Engineer: The target is an anti-sigma factor from Gordonia, possibly a single domain of it: MTDSDATSQLSIAGGTPTVLRVPAATDRLALVRALVETALYVDDWALDDVIDAKVAVDEICSQIISAAADGSSIELTLYLSSQGVIGEIRGELLGDVTLKQSTFGWRIVQTVTDTHTITYDEPGPDAASRGVVIAFSKFRR

The starting design is an 83-residue minibinder: GVEVTKEEIEYVKKNKDNFKFMIEMFQYVAKKETGKPLNLEELAEAAKQYLEEKQGIKISVEKMMELLKIHFPDDEELKYIFN

How does it sit?

Analyst: All structures and outcomes here are computed, not measured. Binder helix 1 lays F21, M25, F26 and V29 across a surface that includes target V55, F104 and I108. Around them, binder N18 hydrogen-bonds to target T26 and R33, binder Y28 and K32 engage target D52, and binder E33 pairs with target R107. From helix 2, A46, Y50 and E53 meet target F104, while binder K54 forms a salt bridge with target E59.

Engineer: Taking that as the parent, what does F26I+K32Y+A46L+K54E do?

Analyst: It underperforms in silico. Binder E54 gains hydrogen bonds but puts a negative charge beside target E59. Binder Y32 loses the salt bridge to target D52, and the smaller I26 no longer reaches target I108. Binder L46 still meets target F104. Poorer charge matching is a plausible cause, though no swap is isolated.

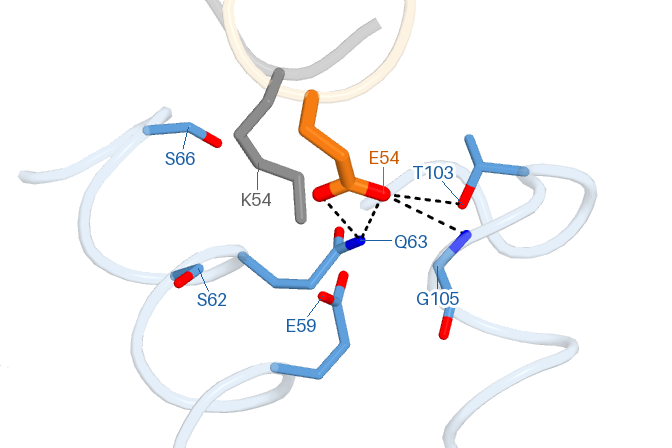
K54E beside target E59, Q63, T103 and G105, with the old side chain gray, the new one orange and target residues blue. Dashes in these pictures mark polar contacts in a single prediction; the text goes by what most predictions agree on, which may be fewer bonds.

Engineer: And F21D+M25L+V29I+K54S?

Analyst: The modelled interface deteriorates sharply. The parent's F21 ring lies against target R33, K54, V55 and D58, whereas aspartate holds none of them, and binder N18 loses its hydrogen bonds too. Binder S54 only grazes target S66. Binder L25 and I29 keep their predecessors' partners, so suspicion falls on positions 21 and 54.

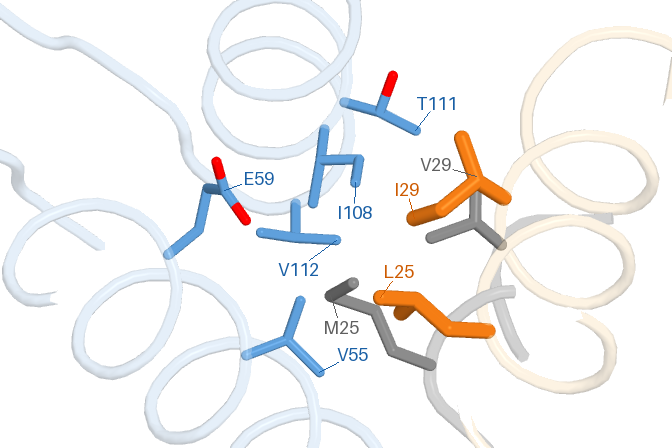
V29I and M25L with target V55, I108 and T111.

Engineer: How about D17H+Y28F+Y50F+K54R?

Analyst: This design underperforms by a wide margin in silico. Removing the tyrosine hydroxyls costs binder position 28 its hydrogen bonds to target D52 and the D48 backbone, and position 50 its bond to target E59. Binder R54 preserves the salt bridge and H17 stays peripheral, which suggests that the hydroxyls matter on this acidic surface.

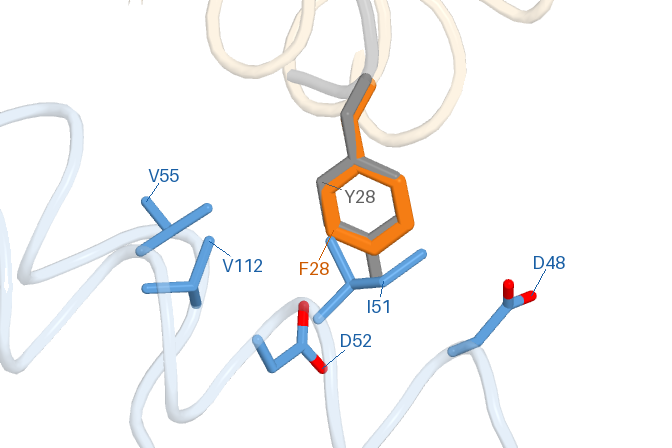
Y28F near target D48, I51 and D52.

Engineer: What happens with K54L alone?

Analyst: It outperforms the parent in silico and replaces it. This helix 2 position gives up its salt bridge to target E59, and leucine settles against target S62, Q63 and S66. Binder Y50 also gains target G105, although binder E33 loses its pairing with target R107. A snug nonpolar fit seems worth more at 54 than a charge pair.

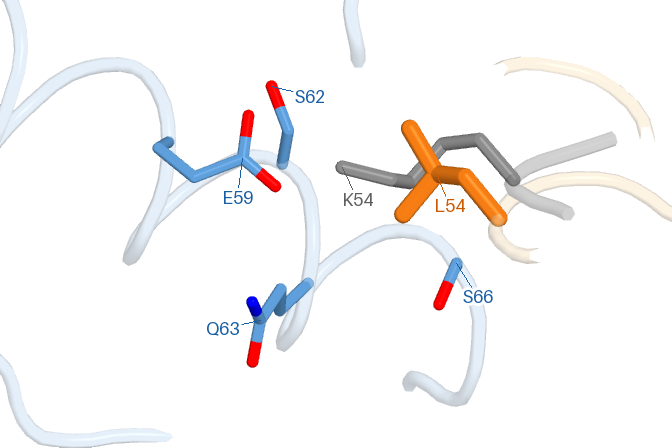
K54L with target E59, S62, Q63 and S66.

Engineer: On that parent, what about K32A+A46L+Q49F+L54Q?

Analyst: A large deterioration of the modelled interface follows. Binder A32 is too short to reach target D52 or T111. Binder Q54 hydrogen-bonds to target E59 but lets go of Q63 and S66. Binder L46 and F49 touch target F104 while binder Y50 loses it, so added bulk may disturb the existing fit.

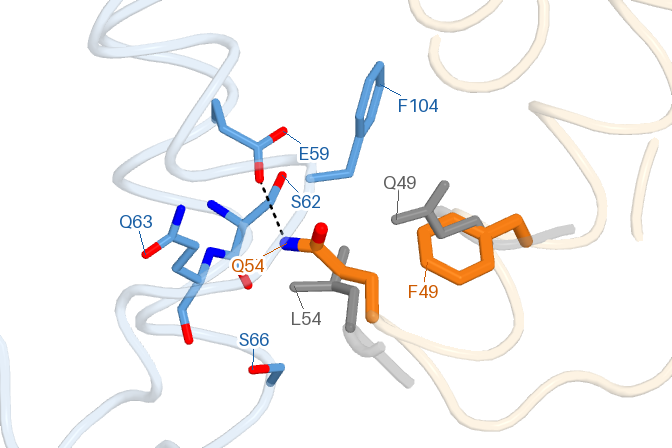
L54Q and Q49F with target E59, S62 and F104.

Engineer: And F21Q+Y28I+E33Q+E53Y?

Analyst: In silico it underperforms severely. The binder cannot be placed reliably, so there are no new contacts to interpret. Losing the aromatic rings at 21 and 28 may undermine helix 1, but the swaps at 33 and 53 could contribute.

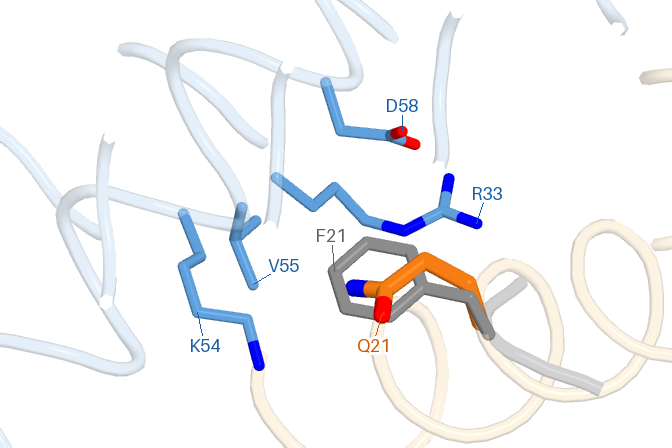
F21Q with target R33, K54, V55 and D58.

Engineer: How does N15L+Q49M fare?

Analyst: The modelled interface deteriorates. Binder position 15 in helix 1 still only brushes target T26, and position 49 in helix 2 still rests on target F104. The contacts do not explain the result.

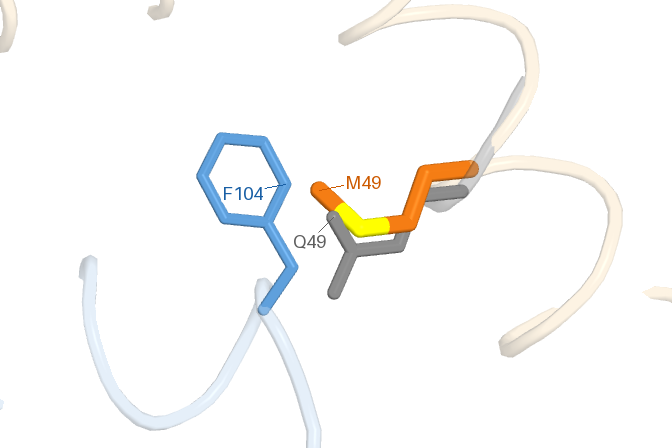
Q49M beside target F104.

Engineer: What comes of D17E+N18D+M25Q+E41K?

Analyst: It underperforms the parent in silico. Binder D18 forms a salt bridge with target R33 but loses target L29 and the hydrogen bond to the T26 backbone. Binder Q25 puts a polar amide against the target's nonpolar V55 and I108. Either could be costly, while binder E17 and K41 have little or no contact.

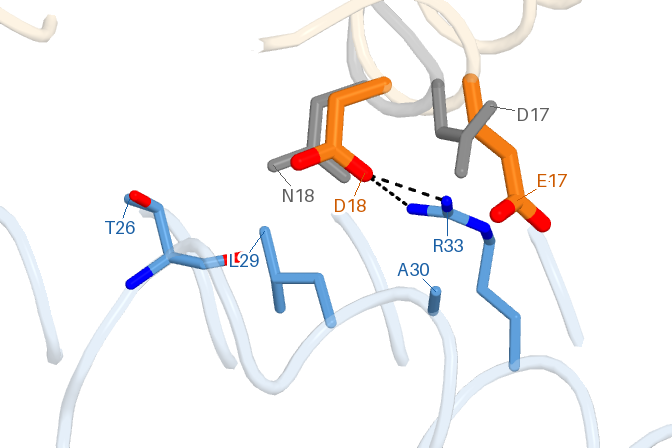
N18D and D17E near target T26, L29, A30 and R33.

Engineer: And N18D by itself?

Analyst: The modelled interface deteriorates here too. The same trade occurs, a salt bridge to target R33 at the expense of T26 and L29. Asparagine can donate a hydrogen bond as well as accept one, while aspartate only accepts, which may explain the preference.

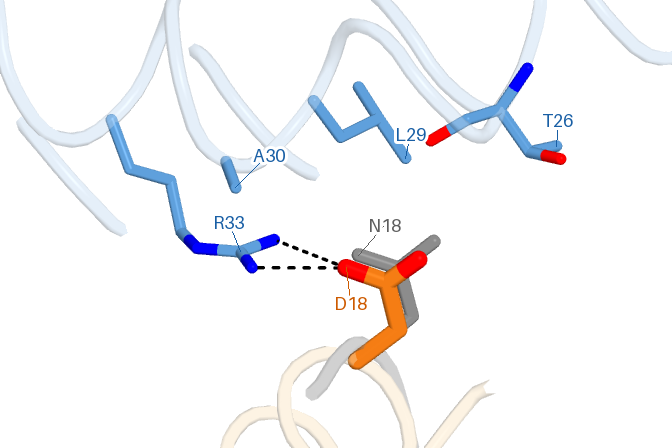
N18D with target T26, L29 and R33.

Engineer: What does E3K+K13R+M25K+Y28H give?

Analyst: The modelled interface improves, and all four swaps carry forward. Binder K25 leaves target I108 but still lies along V55, and its amine forms salt bridges with target D58 and E59. Binder H28 retains target I51 and the hydrogen bond to D52, while binder K32 gains a salt bridge to target D48. Binder K3 and R13 make no lasting contact. The new charge pairing is a likely contributor, though it is not isolated.

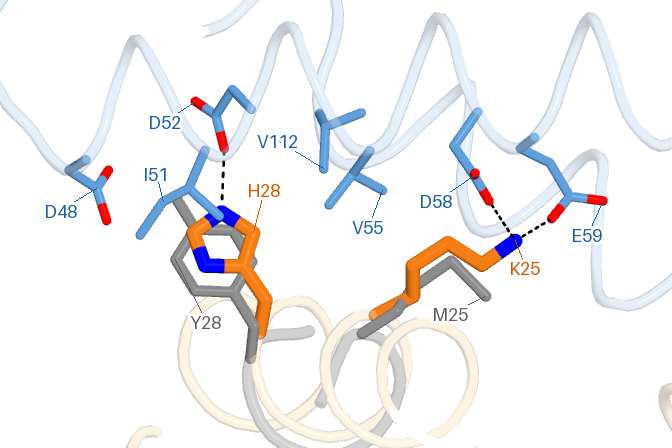
Y28H and M25K with target I51, D52, V55, D58 and E59.

Engineer: What about K25W?

Analyst: That design underperforms heavily in silico. Tryptophan touches target V55, F104 and I108 but forfeits the salt bridges to D58 and E59. Binder F26 also loses target I108, and binder V29 loses target T111. The site appears to favor a slender cation over a bulky ring that disturbs its neighbors.

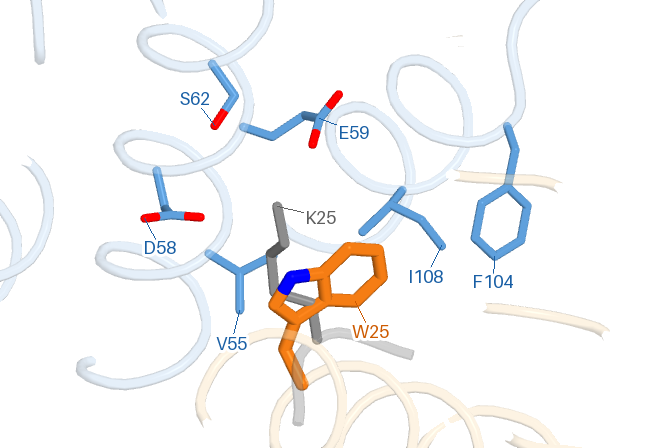
K25W among target V55, D58, E59, F104 and I108.

Engineer: And K32T+E33P?

Analyst: The modelled interface deteriorates. The parent's K32 pairs with target D48 and D52, and its E33 engages target R107 and T111. Neither replacement keeps a stable contact. That loss probably matters, and proline may also strain helix 1.

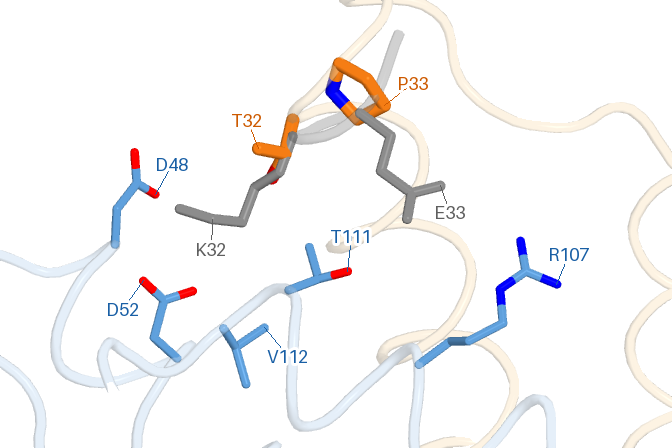
K32T and E33P with target D48, D52, R107 and T111.

Engineer: How does F26D+E53F compare?

Analyst: It underperforms in silico. Binder D26 abandons the target's hydrophobic F104 and I108. Binder F53 meets target Q63 and S66, where glutamate holds target T103 and the F104 backbone. Binder A46 and Q49 lose target F104 as well, so uncovering that ring is a plausible cause.

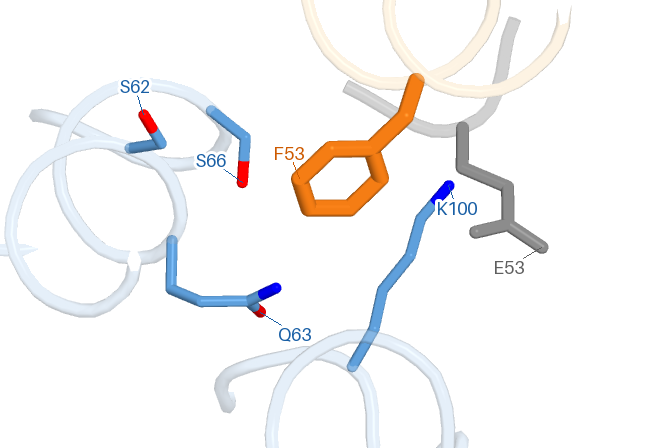
E53F near target S62, Q63, S66 and K100, with the old binder laid onto the new pose.

Engineer: What about V4P+P73G?

Analyst: This one outperforms in silico and becomes the parent. Both positions lie in binder loops, with no persistent target contact before or after. Proline restricts a backbone and glycine frees it, so the binder's own shape may be involved, but the contacts offer no explanation.

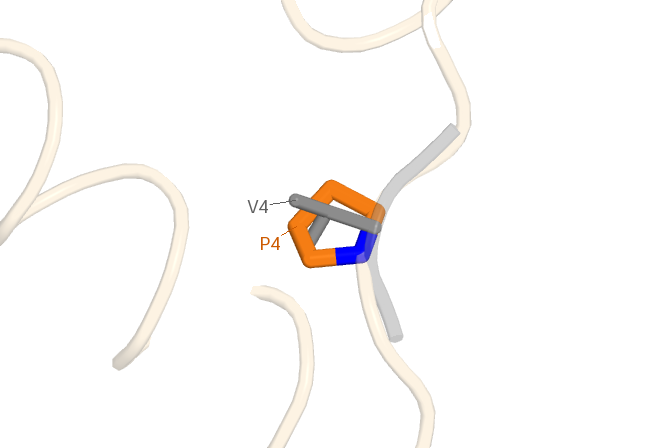
V4P, with no target residue close enough to draw.

Engineer: And N18E+F21R+H28Y+V29L?

Analyst: The modelled interface deteriorates greatly. Binder R21 brings positive charge next to target R33 and loses target K54, V55 and D58. Binder E18 touches target T26 but releases L29 and R33. Binder Y28 and L29 gain hydrophobic neighbors, apparently without making up for the losses.

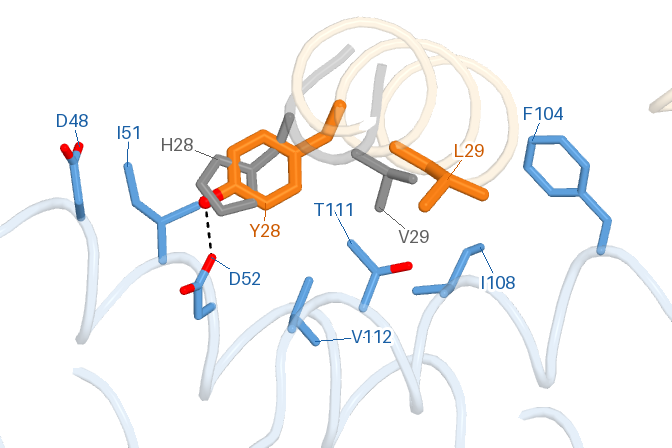
H28Y and V29L with target I51, D52, F104, I108 and V112.

Engineer: What does A46K do?

Analyst: It is about level with the parent in silico, so alanine stays. Either side chain reaches from helix 2 to target F104. Lysine brings a like charge near target R107, with no evident net cost.

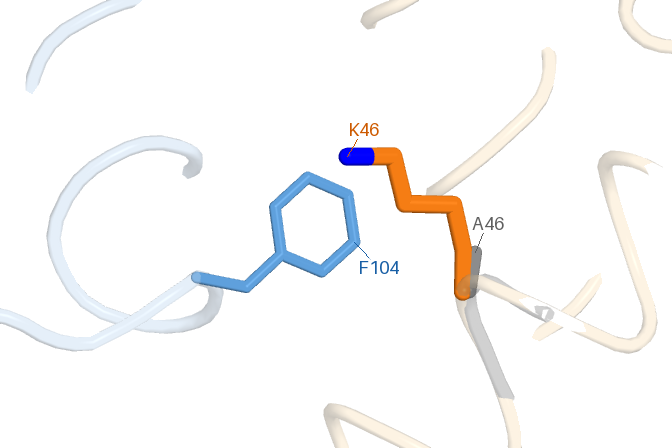
A46K beside target F104.

Engineer: How about N18E+K25M+H28Y+M65E?

Analyst: In silico, it underperforms. Binder E18 pairs with target R33 but loses T26 and L29 and sits near the acidic D58. Binder M25 regains target I108 at the cost of the salt bridges to D58 and E59. Binder Y28 bonds to the target D48 backbone again, while binder K32 loses its bridge to that residue. E65, in binder helix 3, stays off the interface. Poorer charge matching again fits the result.

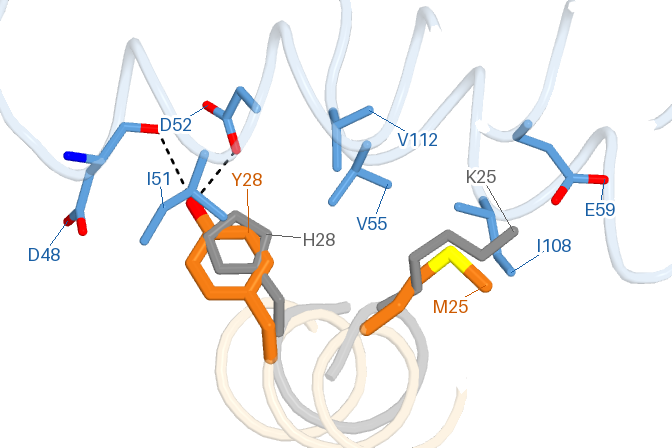
H28Y and K25M with target D48, D52, V55, E59 and I108.

Engineer: And F21Y?

Analyst: The modelled interface holds about steady, and the parent keeps F21. Tyrosine preserves the ring's contacts with target R33, K54, V55 and D58 and adds a hydrogen bond to the V55 backbone. The ring seems to be what counts.

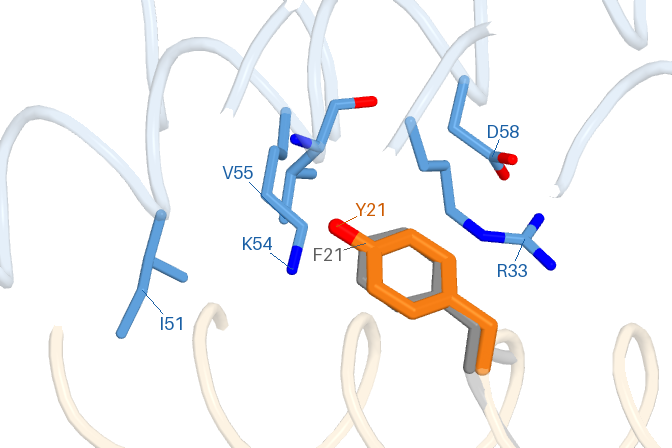
F21Y with target R33, K54, V55 and D58.

Engineer: Which design is best overall?

Analyst: The one carrying E3K+V4P+K13R+M25K+Y28H+K54L+P73G. It far outperforms the start in silico, with a confidently predicted interface: GVKPTKEEIEYVRKNKDNFKFMIEKFQHVAKKETGKPLNLEELAEAAKQYLEELQGIKISVEKMMELLKIHFGDDEELKYIFN

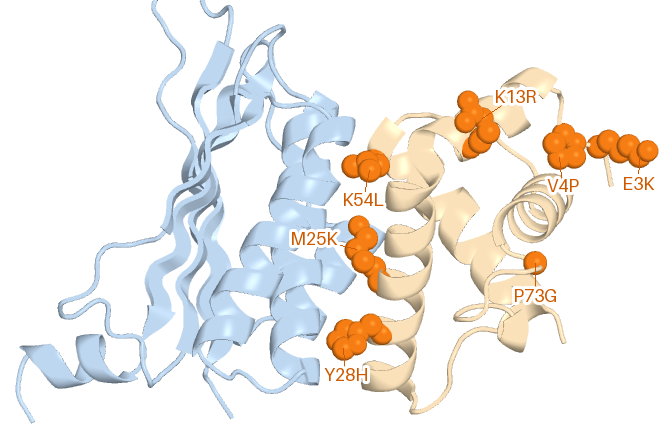
The final complex, with the target pale blue, the binder pale orange and side chains that differ from the start as orange spheres.

Engineer: So what does this target want from a binder?

Analyst: On binder helix 1, the predictions favor an aromatic ring at 21 and hydrophobic side chains at 26 and 29 over the target's F104 and I108 patch. They favor asparagine at 18 for target T26 and R33, and a hydrogen-bonding ring at 28 for target D52. Lysines at binder 25 and 32 suit the target's acidic D48, D52, D58 and E59, while glutamate at binder 33 suits target R107 and T111.

On helix 2, they favor Y50 and E53 around target F104, and leucine at 54 against target S62, Q63 and S66.

They disfavor acids at binder 18 or 26, charge at 21, tryptophan at 25, and stripping the polar groups from 28, 32, 33 or 50. The preferences at 18, 25 and 54 have support from single swaps, while most others are inferred from combinations and are less certain.